Biochemist: The surface our binder covers is largely helical, with hydrophobic side chains among charged ones. It belongs to a helix-turn-helix domain-containing protein from Azospirillum, possibly just one domain of it.

Target sequence: MGSQDPTSVDELGSRISLVVGLYKTKTQAARSAGTTLEMLNRYIRGEHKLPLEKATGLCEPVGVSMNWLAWGIGPMLLSDCTPAAPSALDRMDEALLANLVEGVDVFLAAEDLQLPPRHKARVTVLFYRLLERRRARLQTEGSDIPPELRIGGHPVDISADPDLSDIVRLAE

Starting minibinder, 66 residues: SKEEIREKAIEAFAEYAKYEIEKGGYTPEYIFEDMSYEYHDYLRDNLDFSNDESDKIILIALVKVL

The two are predicted to dock like this:
Amino acid sequence: MGSQDPTSVDELGSRISLVVGLYKTKTQAARSAGTTLEMLNRYIRGEHKLPLEKATGLCEPVGVSMNWLAWGIGPMLLSDCTPAAPSALDRMDEALLANLVEGVDVFLAAEDLQLPPRHKARVTVLFYRLLERRRARLQTEGSDIPPELRIGGHPVDISADPDLSDIVRLAE
Amino acid sequence: SKEEIREKAIEAFAEYAKYEIEKGGYTPEYIFEDMSYEYHDYLRDNLDFSNDESDKIILIALVKVL
């Protein structure tokens, strides 16, 4: 079985396009790379090979790995190349998780919604990570912690949080 | 507009997440927890989203590629 040559101009152009997509506009990506929009399009189409200094300017602001851009191997974002923080899965807050699981079920019943079981499971874990992150920020800021985020609290009120309720509906 | 920027940011991260799920075998939860913080900071520091909105953008993107 043959594999694609990761250094081919077609494969490089595809990866450049992914990086450009992280910018607000293609014009901003071109400015960051130190090139014109016309030349950026030529790099994407594989008509010219992207010079190293322009690749650096393209990748740095959006946290893209130069190794990934050049070779297509490893993670695209540099966040995956730093030492990982201890896994939060090993330290789940069982009370928060229970409050969230109950909150999701209460919300789905109240809204007469059903999620595919896989989506419900994924959304529940994603919400847990989001709520942990919110709690950590509030603690760092010295702000009051809402009751649903405290030990011994009550079910997470998804209907009271537009961020969460909109996401549940999106997952349907 | 700010809403157009938000929608583009959602789609961009969804593309990245789809790539990592398909090629790297990562779960959406792992991507959120361990593979999103530089983009979160880019959204906050360069596109002027709040911390909560930056997390929301990433979470919406992940739900779109479930």

How should I read the outcomes?

Structural biologist: Structures and outcomes alike are computed, reflecting predicted interface quality without experimental support. Each round is compared with the working design, the best so far.

Biochemist: What do Y37R in helix 2 and L59Q in helix 3 do?

Structural biologist: They are predicted to impair binding. Tyr37 only grazes target Ser79, while Leu59 rests against target Leu126, Phe127 and Ile167. The variant has no reliable placement, perhaps because polar glutamine suits that hydrophobic patch poorly.

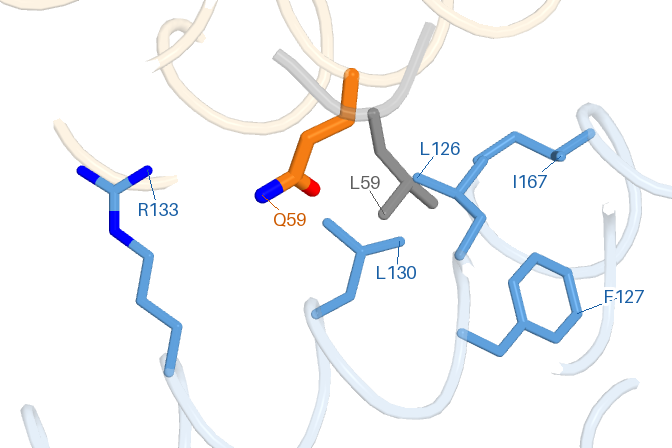
L59Q, with the old side chain gray, the new one orange, and target residues including Leu126, Phe127 and Ile167 blue. These views use one predicted model apiece and draw its polar contacts as dashes; some don't hold up in repeat predictions, and the text doesn't count them.

Biochemist: And F32M in helix 2 with L62D in helix 3?

Structural biologist: That pair ranks lower, and its position is uncertain. Phe32 lies across target Leu126, Arg129, Leu130 and Arg133, and Leu62 also meets Leu126. Losing the ring or putting a charge beside leucine could each be responsible.

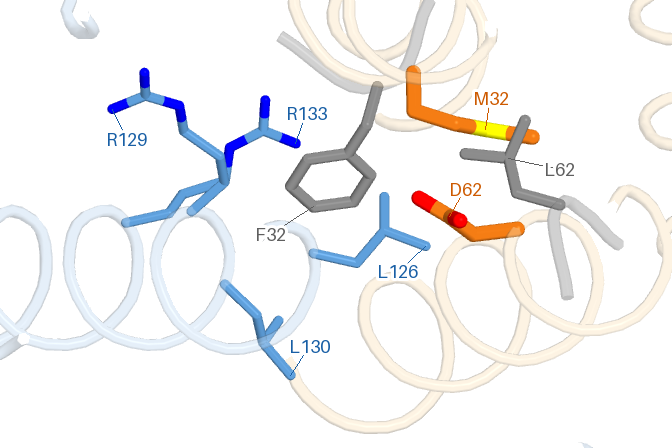
F32M and L62D beside target Leu126, Arg129, Leu130 and Arg133.

Biochemist: What about E29K, E33R and I60K?

Structural biologist: The calculation disfavors them. In helix 2, Glu29 forms a salt bridge with target Arg122 and Glu33 contacts target Arg129; in helix 3, Ile60 meets target Ile167. No dependable complex emerges, plausibly because the new positive charges face arginines and a hydrophobic side chain.

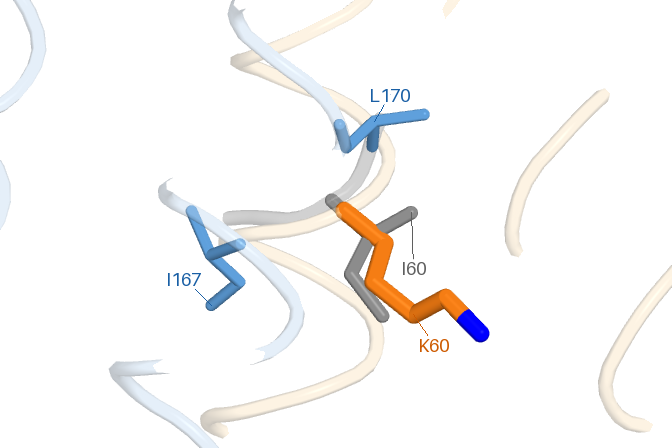
I60K with target Ile167 and Leu170.

Biochemist: How about I5F in helix 1 with I60F?

Structural biologist: This is predicted to improve binding and becomes the working design. Phe5 keeps the contact with target Lys24, while Phe60 extends beyond target Ile167 to Asp163 and Asp166. Binder Arg6 also gains a salt bridge to Asp163. The broader coverage may help, though neither substitution is tested alone.

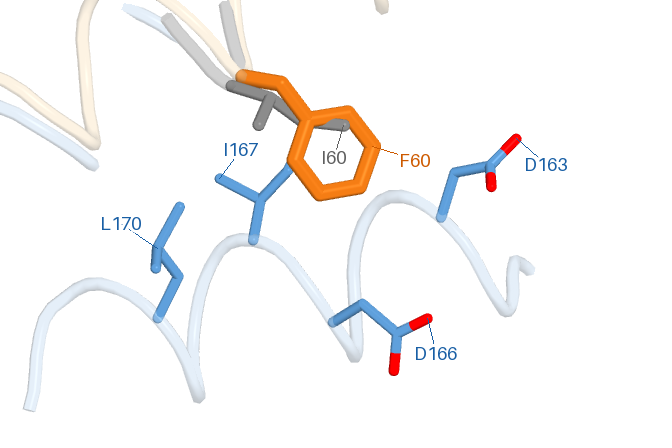
I60F among target Asp163, Asp166, Ile167 and Leu170.

Biochemist: From there, what follows from E33K, F60H and V63Y?

Structural biologist: They rank far worse, with no trustworthy pose. Glu33 sits near target Glu132, where lysine might seem reasonable. But Val63 in helix 3 nestles against target Ile167, Leu170 and Ala171, so tyrosine may be too bulky, and histidine makes position 60 more polar.

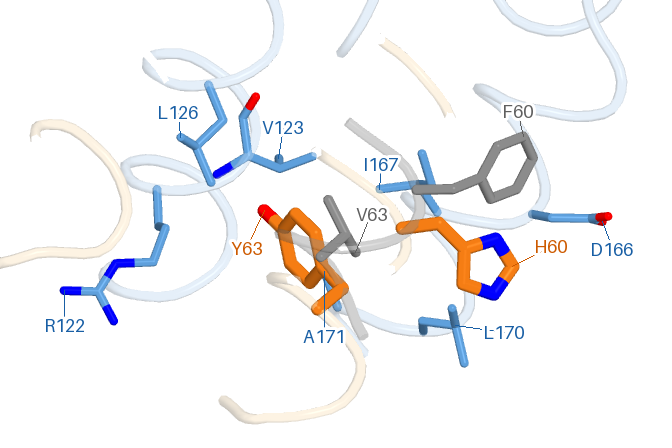
V63Y and F60H near target Ile167, Leu170 and Ala171.

Biochemist: And E38L, D55R and L59Y?

Structural biologist: These are predicted to be very harmful. Glu38 in helix 2 touches target Ser79, and Asp55 in helix 3 pairs with target Arg133 and Arg137. The new contacts are uncertain, but reversing that charge probably brings repulsion, and Tyr59 may crowd the hydrophobic patch.

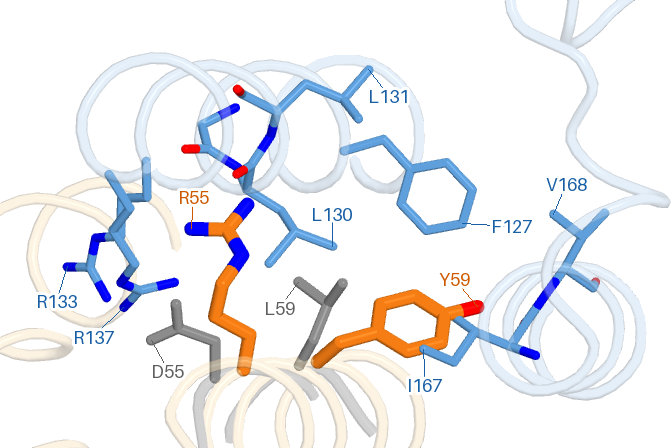
L59Y and D55R with target Phe127, Leu130, Arg133 and Arg137.

Biochemist: What of Y19I in helix 1, with E38Q and Y42L in helix 2?

Structural biologist: They rank about the same, so the working design stays. The binder shifts, and these positions lose their hold on target Leu18, Trp68, Ser79 and Val62. Those contacts seem dispensable, although a salt bridge gained between binder Asp52 and target Arg137 may compensate.

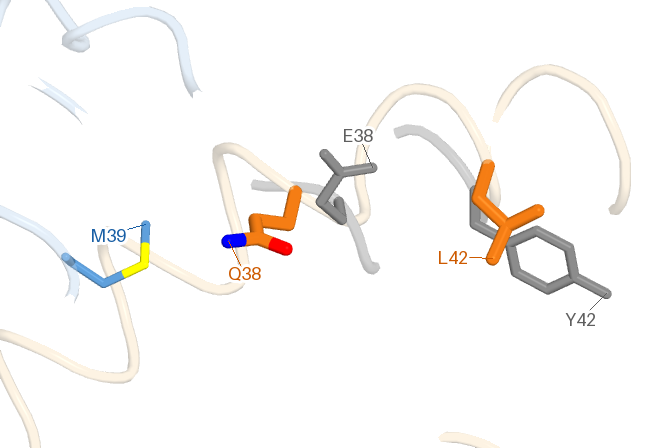
E38Q and Y42L with target Met39.

Biochemist: How does Y16I in helix 1 fare alongside E29K?

Structural biologist: The pair is strongly disfavored and cannot be placed reliably. Tyr16 ordinarily rests on target Met76, and Glu29 pairs with target Arg122. Lysine facing arginine is again a suspect.

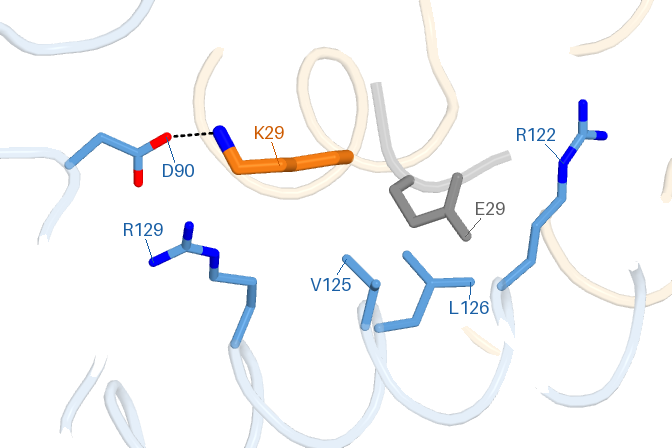
E29K near target Arg122, Val125 and Arg129.

Biochemist: And Y19L with F60M?

Structural biologist: That round ranks lower. In a shifted pose, Leu19 lacks tyrosine's contacts with target Leu18 and Trp68. Met60 keeps target Ile167 but trades Asp163 and Asp166 for Leu170. Since replacing Tyr19 is tolerated earlier, losing the ring at 60 seems the likelier cost.

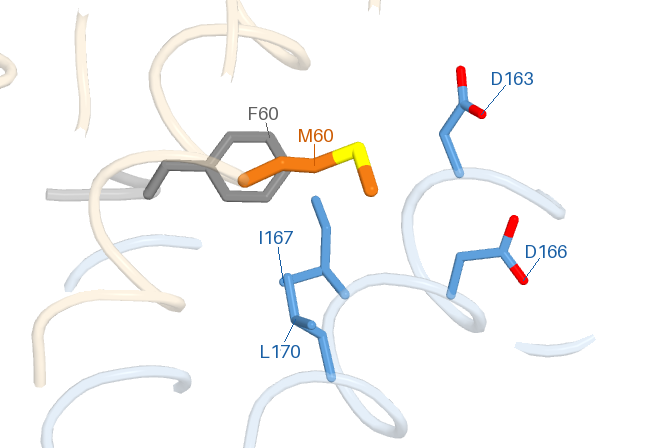
F60M beside target Asp163, Asp166, Ile167 and Leu170.

Biochemist: What happens with Y37A and E38K?

Structural biologist: They are predicted to be harmless, but are not kept. Both positions leave target Ser79 as the binder moves, while binder Glu33 and Asp52 gain salt bridges to target Arg133 and Arg137. Ser79 appears to matter little.

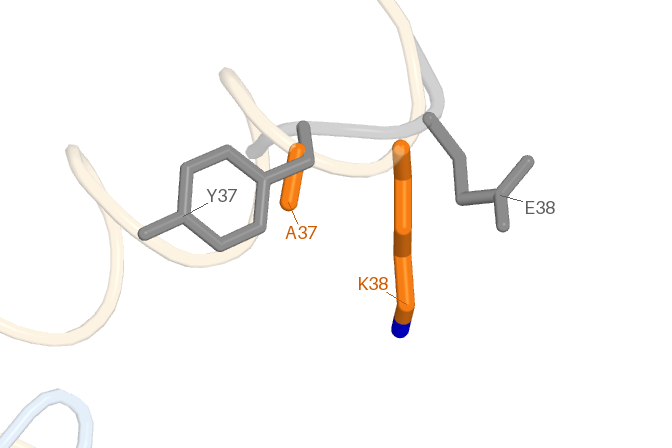
E38K and Y37A, with no target residue near enough to draw.

Biochemist: What about E15Q in helix 1 with F32V?

Structural biologist: Predicted binding is greatly impaired, and no convincing pose remains. Glu15 merely brushes target Leu18, whereas Phe32 spans target Leu126, Arg129, Leu130 and Arg133. Valine is probably too short to cover that surface.

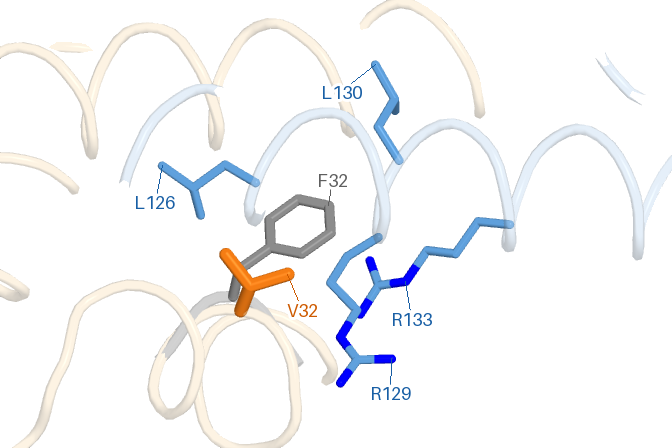
F32V with target Leu126, Arg129, Leu130 and Arg133.

Biochemist: And A12Q with E20Q, both in helix 1?

Structural biologist: The ranking hardly moves, and the working design stands. Position 12 loses contact with target Gly21. Position 20 gives up a hydrogen bond to the backbone of target Met76, only skimming it and Trp68. Neither interaction looks essential.

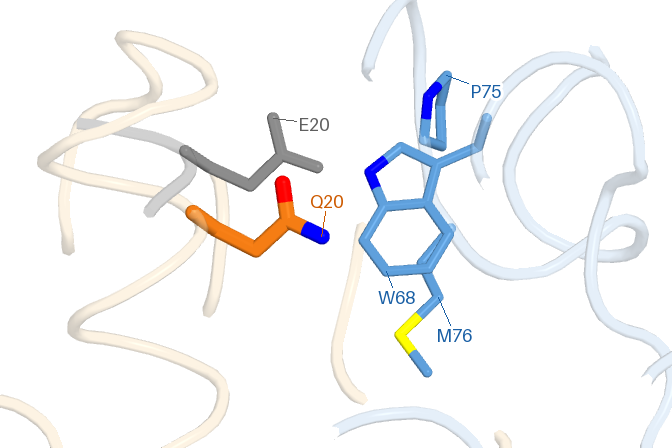
E20Q near target Trp68, Pro75 and Met76.

Biochemist: What if Y16I comes with S36D in helix 2?

Structural biologist: That ranks about level and is not carried forward. The binder shifts, Ile16 loses target Met76, and Asp36 forms a salt bridge with target Arg133, which serine scarcely reaches. Unless that bridge masks a loss, E29K probably explains the earlier result with Y16I.

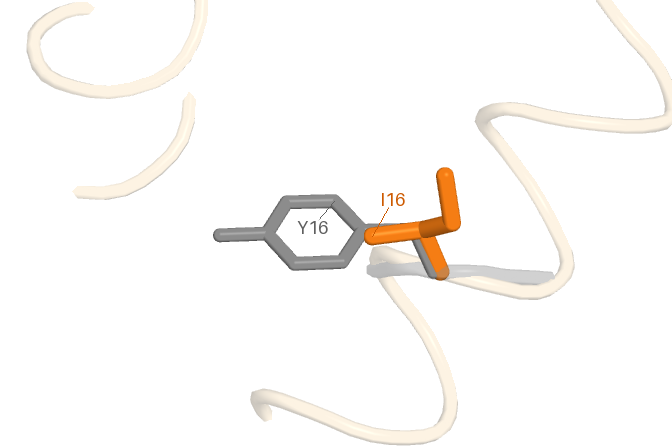
Y16I, with no target residue within drawing distance.

Biochemist: How about N51A in helix 3 and L66M at the C terminus?

Structural biologist: The calculation favors them, giving a new working design. Ala51 still touches target Arg137, which gains a salt bridge from binder Asp52. Met66 keeps target His119 and Arg122 and adds Ala171. Its longer, flexible chain may fit better, but either substitution could contribute.

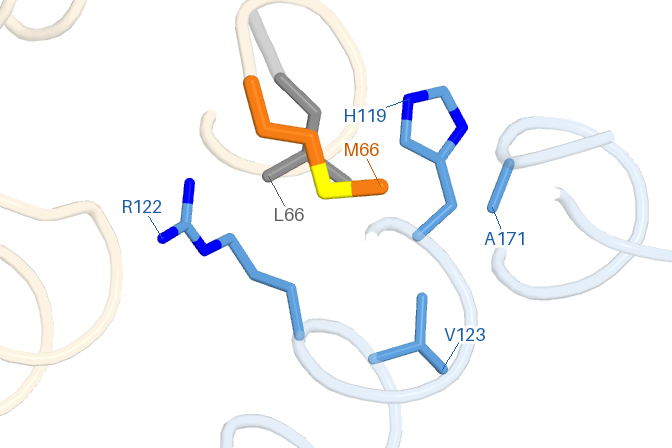
L66M among target His119, Arg122, Val123 and Ala171.

Biochemist: And E38Q, L62A and K64G?

Structural biologist: They rank far lower. Gln38 loses target Gly63, position 62 still only grazes target Leu126, and Gly64 retains little of lysine's contact with target Leu170. The pose shifts, breaking the hydrogen bond from binder Phe32's backbone to target Arg133. These changes hardly explain so large a drop; glycine may also destabilize helix 3.

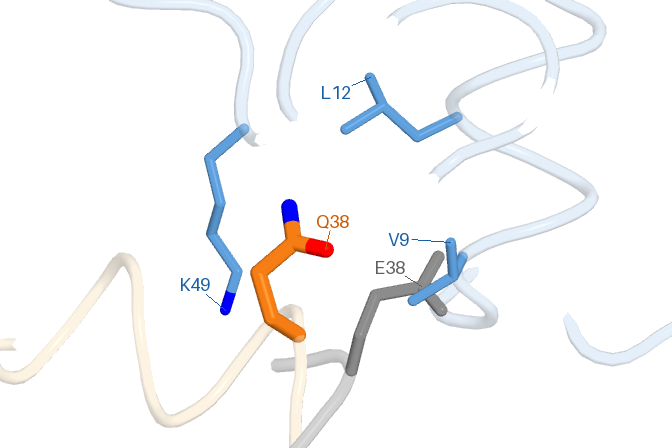
E38Q with target Val9, Leu12 and Lys49.

Biochemist: What do V63D and K64E do?

Structural biologist: They are predicted to impair binding severely, leaving the placement unresolved. Both original side chains touch target Leu170, and Val63 also meets target Ile167 and Ala171. Carboxylates there would probably shed water without finding a charged partner.

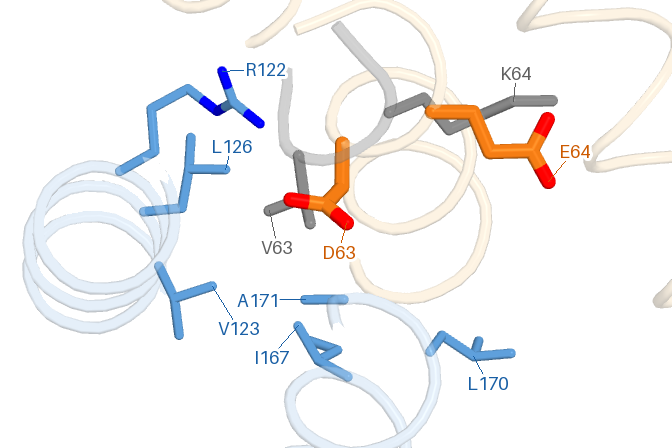
V63D and K64E near target Ile167, Leu170 and Ala171.

Biochemist: And P28D, E29I and S36G, all in helix 2?

Structural biologist: The calculation is indifferent, so they are not adopted. With the binder shifted, Asp28 replaces proline's packing against target Arg122 with a salt bridge, while Ile29 lies against target Arg122 and Val125. Gly36 makes no lasting contact. The acid at 28 may stand in for Glu29.

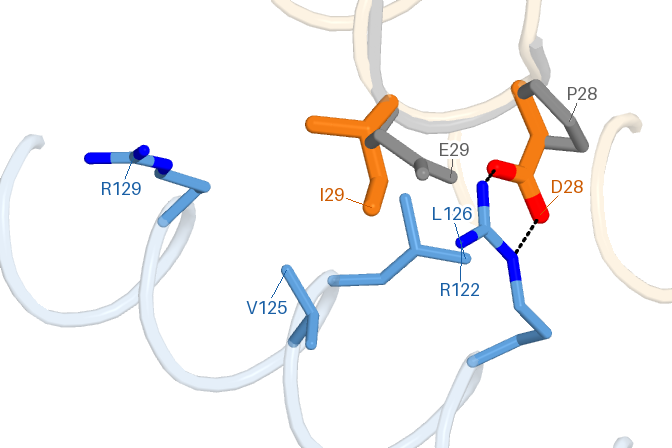
E29I and P28D beside target Arg122, Val125, Leu126 and Arg129.

Biochemist: What about E7Q and E15K in helix 1, with L59I?

Structural biologist: They rank higher and are kept. Neither Gln7 nor Lys15 holds a steady contact. Ile59 retains target Leu126, Leu130 and Ile167 but loses Phe127, and the pose shifts binder Phe60 from target Asp163 and Asp166 toward Leu170. That more hydrophobic setting may help, though the contacts cannot assign the credit.

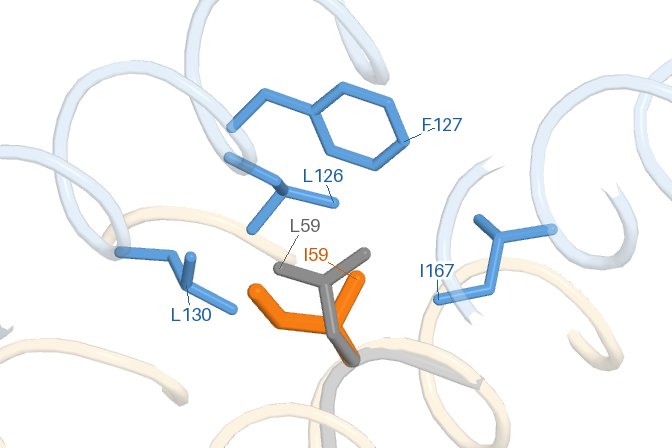
L59I with target Leu126, Phe127, Leu130 and Ile167.

Biochemist: Which design is best overall?

Structural biologist: The one carrying I5F, E7Q, E15K, N51A, L59I, I60F and L66M. It ranks far better than the start, with a confidently predicted interface.

Its sequence: SKEEFRQKAIEAFAKYAKYEIEKGGYTPEYIFEDMSYEYHDYLRDNLDFSADESDKIIIFALVKVM

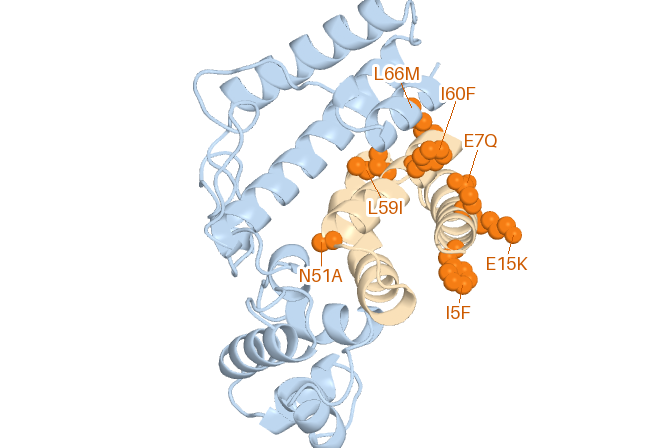
The final complex, with the target pale blue, the binder pale orange and side chains that differ from the start as orange spheres.

Biochemist: So what does this target want from a binder?

Structural biologist: The predictions favor a hydrophobic face on helices 2 and 3. Phe32 and Ile59 cover target Leu126 and Leu130, Phe60 and compact Val63 cover target Ile167 and Leu170, and Met66 meets target His119 and Arg122.

Around that face, they favor complementary charges: an acid at 28 or 29 for target Arg122, Glu33 for target Arg129 and Arg133, Asp52 and Asp55 for target Arg133, Arg134 and Arg137, and Lys56 for target Asp161 and Asp163. Helix 1 and positions 37, 38 and 42 appear more forgiving.

Because the substitutions come in groups, the warnings are inferences. The predictions argue against positive charge at 29 or 55, losing phenylalanine at 32 or 60, polar or bulky aromatic side chains at 59 or 63, and trimming or acidifying positions 62 and 64.